A minibinder against a PRC-barrel protein

The target is a PRC-barrel domain-containing protein from a Bacillota bacterium. Its binding site centres on an exposed beta strand, with loops and short helical stretches around it.

Target sequence: MWLDRDRTLILDRNRDTWQLPLVDCSGDYVGQVVGQIVEPKACMVRYFLVYDPESERRFPLPSDLVVQIGDEIHCQISPQQIARLPEYKQQLEREHEILIYQIIDRIPYWEESLQP

Starting binder sequence: GKRRQTGPFGSGSMSFLLYDSDGNYIELDIEKDGDNATVEVIMSNIPLSVDVKDNKLTVTYEVDGKIITKSTDIEVKNHQTILYEIIRLLLQQ

The two are predicted to dock like this:
């Protein structure tokens, strides 16, 4: 899924995730990608910024949840987890990232050593 | 579920937020129009400008009162290509 040489999240560095639909674990529409939150020193996208037009919310979705990127981004996340994700306003503090990773039941990326 | 059409963000722009662990941040909009691109700095905790012209990407920023300018040749392919080069120039000595 990730390109280690280029340190980008897309499968092909020529692939643009601009406005791709994002779907949950059941394949149901969640929103669309409107941005990325990037850790420059790691050269990694840590979150997609997802806009849900129904709720008019913009929220950060951890890139760790991505299973496949094609005509849409398929993520291993449930509607119940999505509903609990905080709305993105400005900055993403570590305290907020801890809460997000608790919601998705994943080892945080900053605690995963270089063992994927 | 039915596939939804693209939302109100149907422009050629994509947003990128660059964070580090020290709380520094830079928010960019990168707009691509064919072989041309425009980078807008939406918010930054440092003075920063990015210019893309004639297959050259130039970053100008200020740190500790010192103005730094760096450039690289670039082929405008997609938003990610531009973002990658911006990051590379910002992290370069």
């Amino acid at each position: 899924m990730w390109l280690d040489r280029d340190r980008t999240l897309i499968l092909d560095r020529n692939r643009d995730t601009w406005q791709l639909p994002l779907v949950d674990c059941s394949g149901d529409y969640v929103g669309q990608v409107v941005g990325q939150i990037v850790e420059p020193k790691a050269c990694m996208v840590r979150y997609f910024l997802v806009y849900d037009p129904e709720s008019e919310r913009r929220f950060p979705l951890p890139s760790d949840l991505v299973v496949q990127i094609g005509d849409e981004i398929h993520c291993q996340i449930s509607p119940q987890q999505i509903a609990r994700l905080p709305e993105y306003k400005q900055q993403l503090e570590r305290e907020h990232e801890i809460l997000i990773y608790q919601i998705i039941d994943r080892i945080p990326y900053w605690e995963e050593s270089l063992q994927p | 579920g039915k596939r939804r059409q693209t939302g109100p963000f149907g422009s050629g722009s994509m947003s990128f937020l660059l964070y580090d662990s020290d709380g520094n941040y830079i928010e960019l909009d990168i707009e691509k129009d064919g072989d041309n691109a425009t980078v807008e700095v939406i918010m930054s905790n440092i003075p920063l400008s990015v210019d893309v012209k004639d297959n050259k990407l130039t970053v100008t920023y200020e740190v500790d009162g010192k103005i730094i300018t760096k450039s690289t040749d670039i082929e405008v392919k997609n938003h990610q290509t531009i973002l990658y080069e911006i990051i590379r120039l910002l992290l370069q000595q």

The binder's first strand pairs with the target's, backbone to backbone: binder Ser15, Leu17 and Tyr19 hydrogen bond along target Val34, Gln36 and Val38. The binder's helix lies alongside, running from target Asp16 and Trp18 to Pro40 and Lys41. Every structure and binding effect described here is predicted by computation, not measured.

The first round makes the replacement T81I in the binder's helix, and the design is more likely to bind, by the model. The threonine only grazes target Arg13, and the isoleucine has no consistent partner, so local contacts do not explain the gain. Isoleucine may simply suit a helix better. Elsewhere, binder Tyr19 gains a hydrogen bond to target Tyr109, and binder Asn78 loses one to the backbone of target Asn14. T81I is kept in the running best.

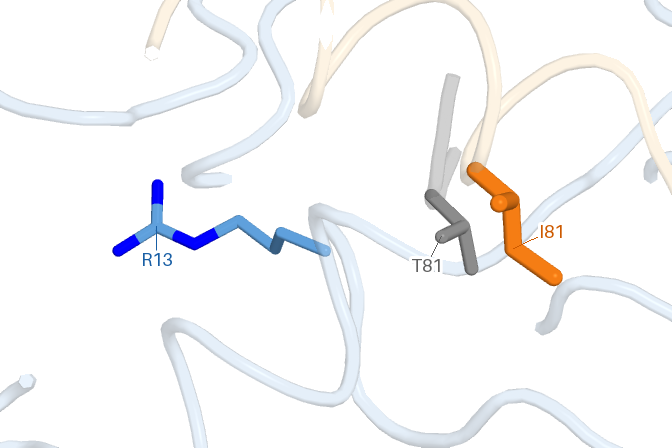
T81I beside target Arg13, with the old side chain in gray, the new one in orange and the target's residues in blue. Each close-up shows one of several predicted models, with close polar atoms joined by dashes; the description keeps to bonds found in a majority of the models.

L83F, further along the helix, underperforms in silico. The leucine lightly brushes target Gln36 and Val38, whereas the phenylalanine rests against Val38, and binder Gln80 picks up hydrogen bonds to target Arg15 and Thr17. Added contact is no guarantee of improvement, and the ring may alter how the helix sits beside the paired strands. Leucine stays.

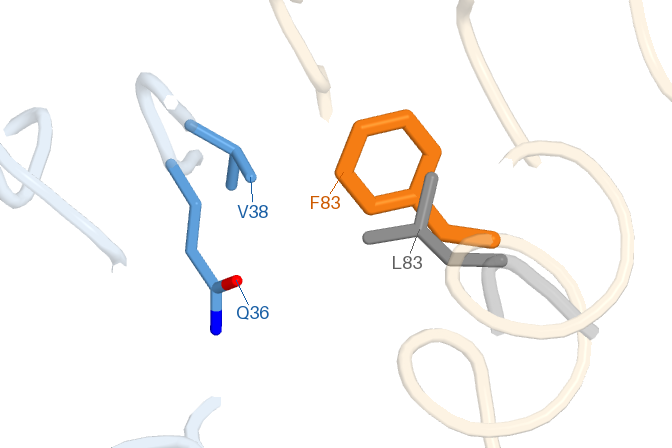
L83F with target Gln36 and Val38.

G12W, in the loop before the binder's first strand, is expected to hurt. Glycine and tryptophan both merely skim target Trp18. Perhaps the loop gives up flexibility and carries a large hydrophobic ring with nowhere to bury it. The replacement is dropped.

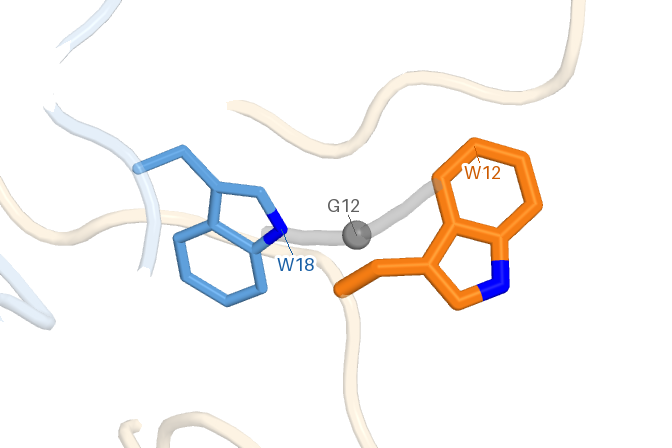
G12W near target Trp18.

With F16N, in the first strand, the design is less likely to bind, by the model. The phenylalanine lies against target Gln36, and the asparagine hydrogen bonds to it instead, while the salt bridge from binder Asp20 to target Lys41 disappears. Although glutamine is polar, covering it with a ring seems worth more here than a bond that must compete with water. Phenylalanine stays.

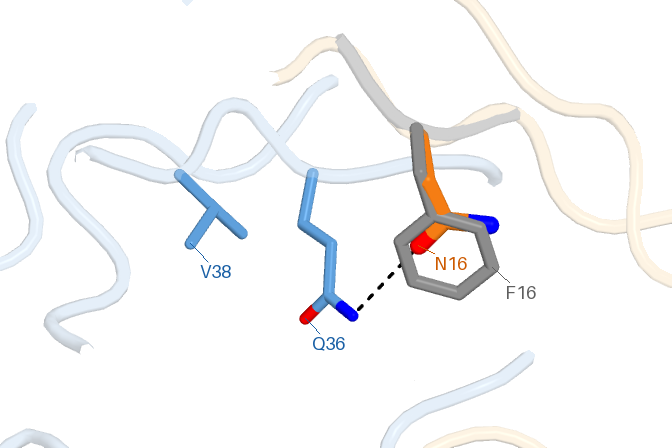
F16N with target Gln36 and Val38.

The next round tries H79Y at the start of the helix, and it underperforms in silico. Either ring sits against target Trp18, but the tyrosine variant lacks this position's backbone hydrogen bond to target Asp16. The larger ring may fit this corner less well, and histidine is retained.

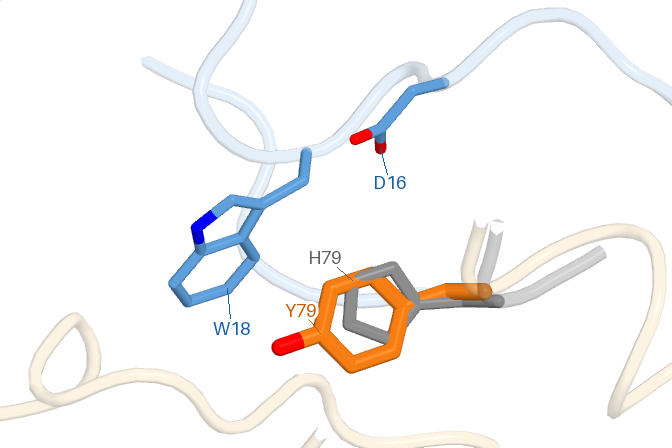
H79Y with target Asp16 and Trp18.

L83Y and L91Y, both in the helix, are together expected to hurt. Binder Tyr83 leans on target Val38, as phenylalanine does there. Binder Leu91 contacts target Pro40 and Lys41, but its tyrosine replacement keeps only Pro40. The result fits a dislike of aromatic bulk at position 83, though it cannot separate the two replacements. Neither is kept.

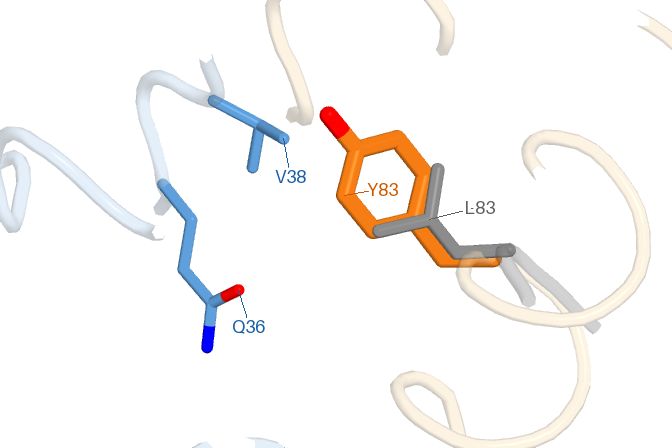
L83Y with target Gln36 and Val38.

Pairing G1K, at the binder's amino terminus, with H79N makes binding less likely, by the model. The glycine's faint contact with target Glu54 goes, and the lysine finds no lasting partner. Binder Asn79 only grazes target Asp16, without the backbone hydrogen bond or the histidine's contact with target Trp18. Losing the ring is a plausible cause, but G1K may contribute. Both are discarded.

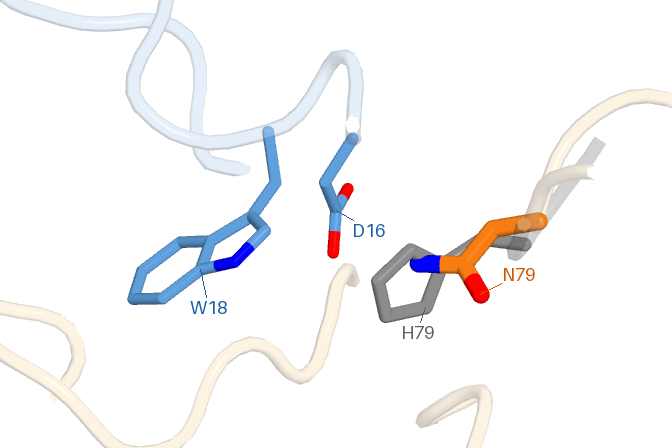
H79N with target Asp16 and Trp18.

Y19G, at the end of the first strand, underperforms in silico. Backbone pairing with target Val38 survives, but the ring's contact with target Ile37 and Val38 goes, along with the hydrogen bond to target Tyr109. Binder Asp20 also loses its salt bridge to target Lys41. The side chain appears to add something beyond the pairing, and flexible glycine may loosen the strand as well. Tyrosine stays.

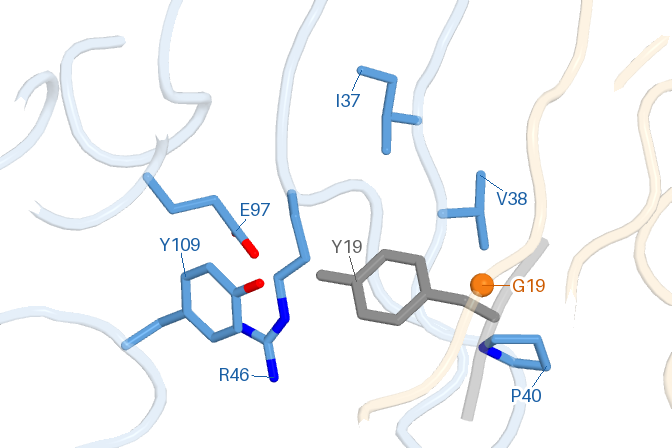
Y19G with target Ile37, Val38, Glu97 and Tyr109.

The helix replacements Y84M and I87L come together and are expected to hurt. The methionine reaches target Leu11, where the tyrosine has no stable contact, and leucine meets target Pro40 just as isoleucine does. The contacts offer no explanation for the decline, and the running best is unchanged.

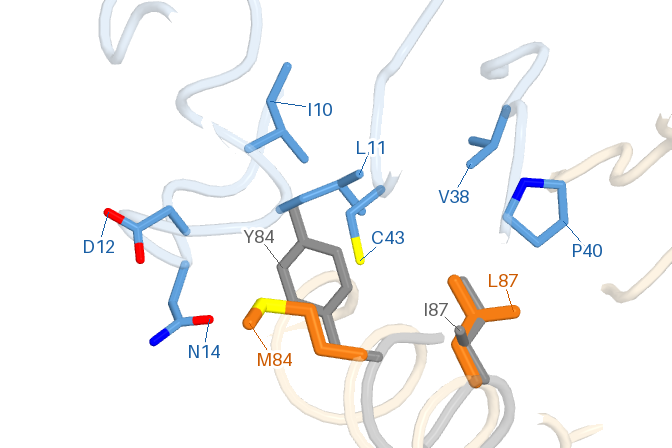
Y84M and I87L with target residues including Leu11, Val38 and Pro40.

L83T performs about the same in silico as the running best. Threonine gives up the leucine's marginal contacts with target Gln36 and Val38, which suggests that they matter little. Binder Ser13 gains a backbone hydrogen bond to target Trp18, while binder His79 loses its own to target Asp16, so that bond does not look indispensable. The replacement is not carried forward.

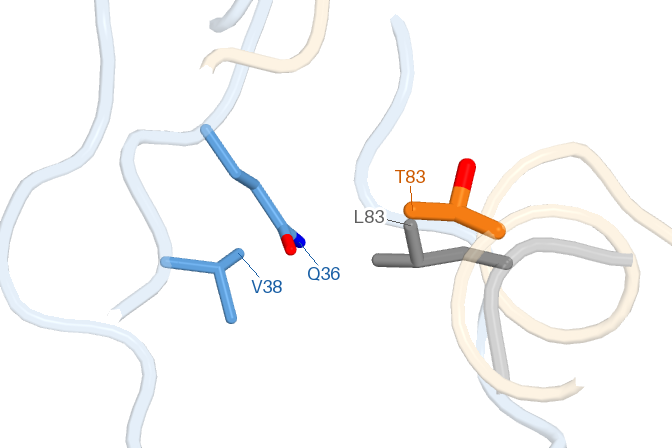
L83T with target Gln36 and Val38.

G7F in the amino-terminal loop, with L91W near the helix's end, is expected neither to help nor to hurt. The glycine skims target Gln19, whereas the phenylalanine settles against target Gln32. The tryptophan preserves the leucine's contacts with target Pro40 and Lys41. These outer positions seem to tolerate bulk, unless opposing effects cancel. Neither replacement is adopted.

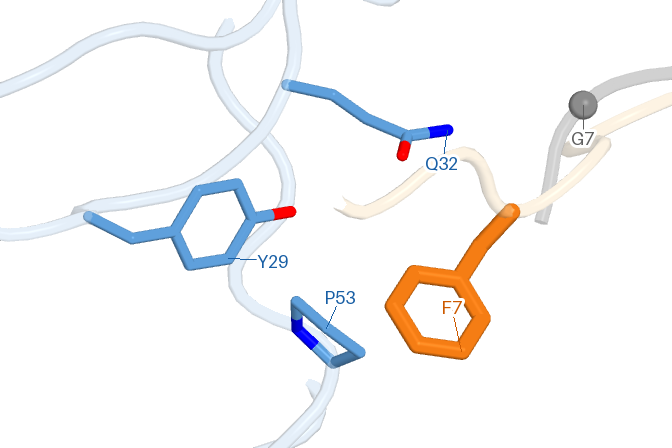
G7F with target Tyr29, Gln32 and Pro53, the old binder laid onto the new pose.

S11A in the same loop, combined with L83I, outperforms the running best in silico. Alanine brushes target Trp18, as serine does, and also Gln19, while binder Ile83 has no persistent target contact. The new interactions lie elsewhere: binder Pro8 meets target Tyr51, binder Ser13 makes a backbone hydrogen bond to target Trp18, and binder Gln80 lies against target Arg13. The benefit is probably indirect and cannot be assigned to either replacement alone. Both are carried forward.

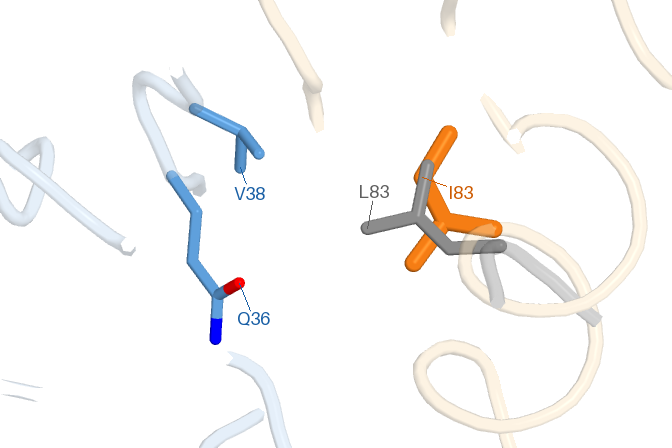
L83I with target Gln36 and Val38.

Back in the first strand, Y19R makes the design more likely to bind, by the model. At this stage the tyrosine rests on target Ile37 and hydrogen bonds to target Glu97 and Tyr109. Arginine gives up Ile37 but keeps the Tyr109 bond and the pairing with target Val38. It also forms a salt bridge with Glu97 and a hydrogen bond to the backbone of target Leu92. A long, positively charged donor seems well matched to this cluster of acceptors. Elsewhere, binder Asn78 bonds to the backbone of target Arg13 as binder Gln80 leaves that residue, and binder Leu17 loses contact with target Tyr88. Y19R joins the running best.

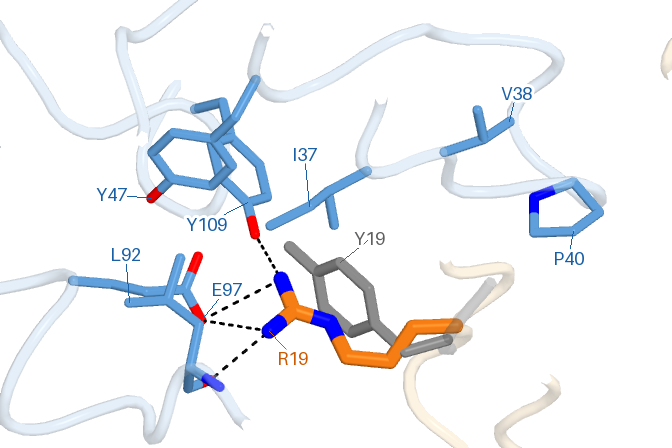
Y19R with target Ile37, Val38, Leu92, Glu97 and Tyr109.

The adjacent loop replacements G12E and S13Y are together expected to help. Glutamate, like glycine, hardly reaches target Trp18. Binder Tyr13 makes a backbone hydrogen bond to Trp18, which the serine in the running best only brushes. Serine makes that bond in some earlier designs, so it probably reflects the loop's shape. Binder Tyr25 and Gln80 gain contact with target Gln91 and Arg13, respectively, while binder Gln5, Pro8 and Phe9 lose interactions with target Gln32, Tyr51 and Val34. Both replacements are kept, with their separate contributions unknown.

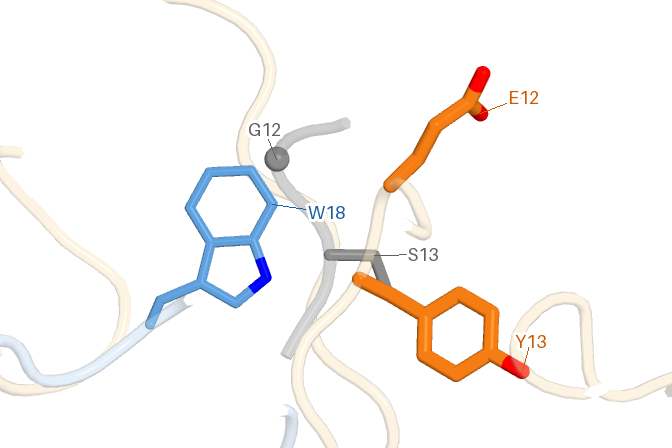
S13Y and G12E beside target Trp18.

With R19V in the strand and Q80W in the helix, the design is far less likely to bind, by the model. No reliable placement emerges, so the new contacts cannot be read. Valine cannot reproduce the arginine's polar links to target Leu92, Glu97 and Tyr109, and tryptophan may be too large where the glutamine touches target Arg13 and hydrogen bonds to target Gln36. Either could be responsible, and both are dropped.

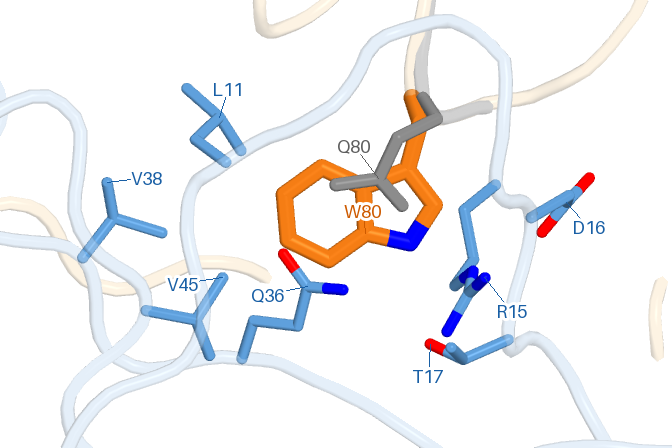
Q80W with target residues including Arg15, Thr17 and Gln36, the variant laid onto the earlier design's pose.

M14I in the first strand, with Y25R in the second, underperforms severely in silico. In the running best, binder Met14 fits against target Trp18, Gly35 and Gln36, and binder Tyr25 both lies against and hydrogen bonds to target Gln91. The variant cannot be positioned with any certainty. Branched isoleucine may fit poorly where flexible methionine lies, but losing the tyrosine could matter as much. Neither is retained.

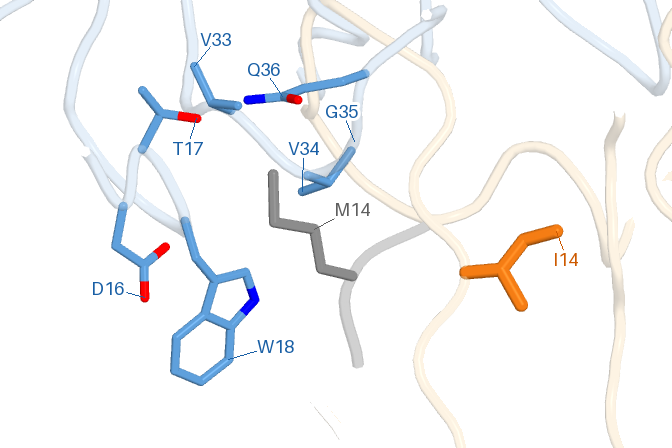
M14I with target Trp18, Gly35, Gln36 and their neighbours, the variant laid onto the earlier design's pose.

M14L and R19S, at opposite ends of the first strand, are expected to hurt greatly. The model again finds no convincing arrangement. Leucine changes the shape presented to target Trp18, Gly35 and Gln36, and short, neutral serine cannot form the salt bridge to target Glu97. Both ends of the strand may be weakened, though neither effect is isolated. The running best stands.

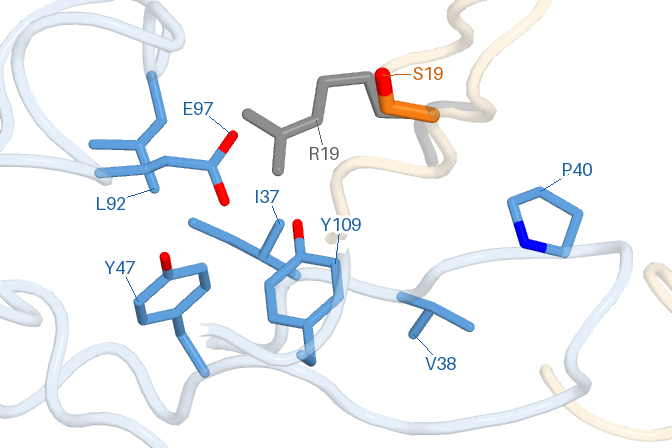
R19S with target Val38, Leu92, Glu97 and Tyr109.

L17M in the first strand, with N78E just before the helix, makes binding much less likely, by the model. Methionine retains the leucine's pairing with target Gln36 and Val38 and its contact with Ile37. Glutamate, like asparagine, lies against target Asp16, but brings a negative charge close to another. The binder shifts, and its Gln80, Tyr84 and Glu85 all lose their hold on target Arg13. Repulsion is the likelier explanation, although the methionine cannot be cleared. Both are rejected.

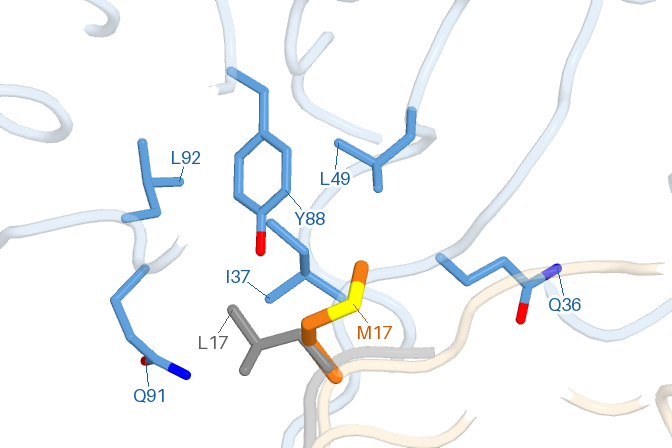
L17M with target Gln36, Ile37, Leu49 and Tyr88.

E85Y, in the helix, underperforms in silico by a wide margin. The glutamate forms a salt bridge with target Arg13 that neutral tyrosine cannot make, and the variant has no dependable position on the target. Since this replacement comes alone, it points fairly directly to the value of that charge pair. Glutamate stays.

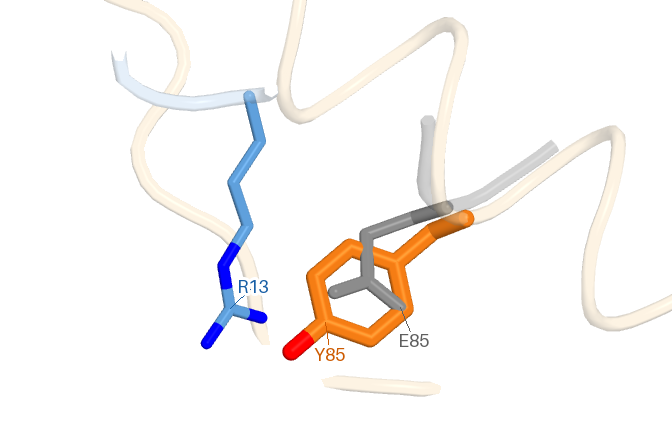
E85Y beside target Arg13, the variant laid onto the earlier design's pose.

The best design overall carries S11A, G12E, S13Y, Y19R, T81I and L83I. By the model it is far more likely to bind than the starting design, and its interface is predicted with confidence.

Final binder sequence: GKRRQTGPFGAEYMSFLLRDSDGNYIELDIEKDGDNATVEVIMSNIPLSVDVKDNKLTVTYEVDGKIITKSTDIEVKNHQIIIYEIIRLLLQQ

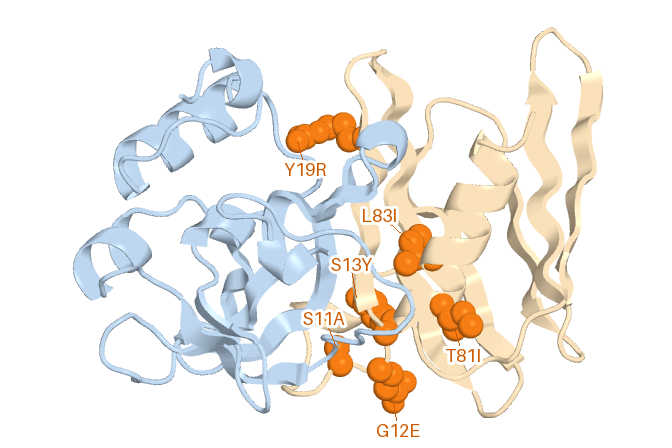
The whole final complex, with the target in pale blue, the binder in pale orange and the side chains that differ from the start as orange spheres.

Against this target, the predictions favor a binder strand paired with target Val34, Gln36 and Val38 and carrying hydrophobic side chains. Binder Met14 sits by target Trp18 and Gly35, and binder Phe16, Leu17 and Leu18 cover target Gln36, Ile37 and Val38 in turn. Complementary charges flank that strand, with binder Arg19 facing target Glu97 and binder Glu85 facing target Arg13.

Along the binder's helix, they favor histidine at 79 against target Trp18, isoleucine at 81, a non-aromatic residue at 83, and hydrophobic side chains at 87 and 91 over target Pro40. They argue against tryptophan at binder position 12, trading the ring at 16 for a small polar group, stripping the side chain from 19 or removing the charge at 85. Less certainly, since the evidence comes from paired replacements, they also discourage branched residues at 14, a bulky ring at 80 and an acid at 78 beside target Asp16.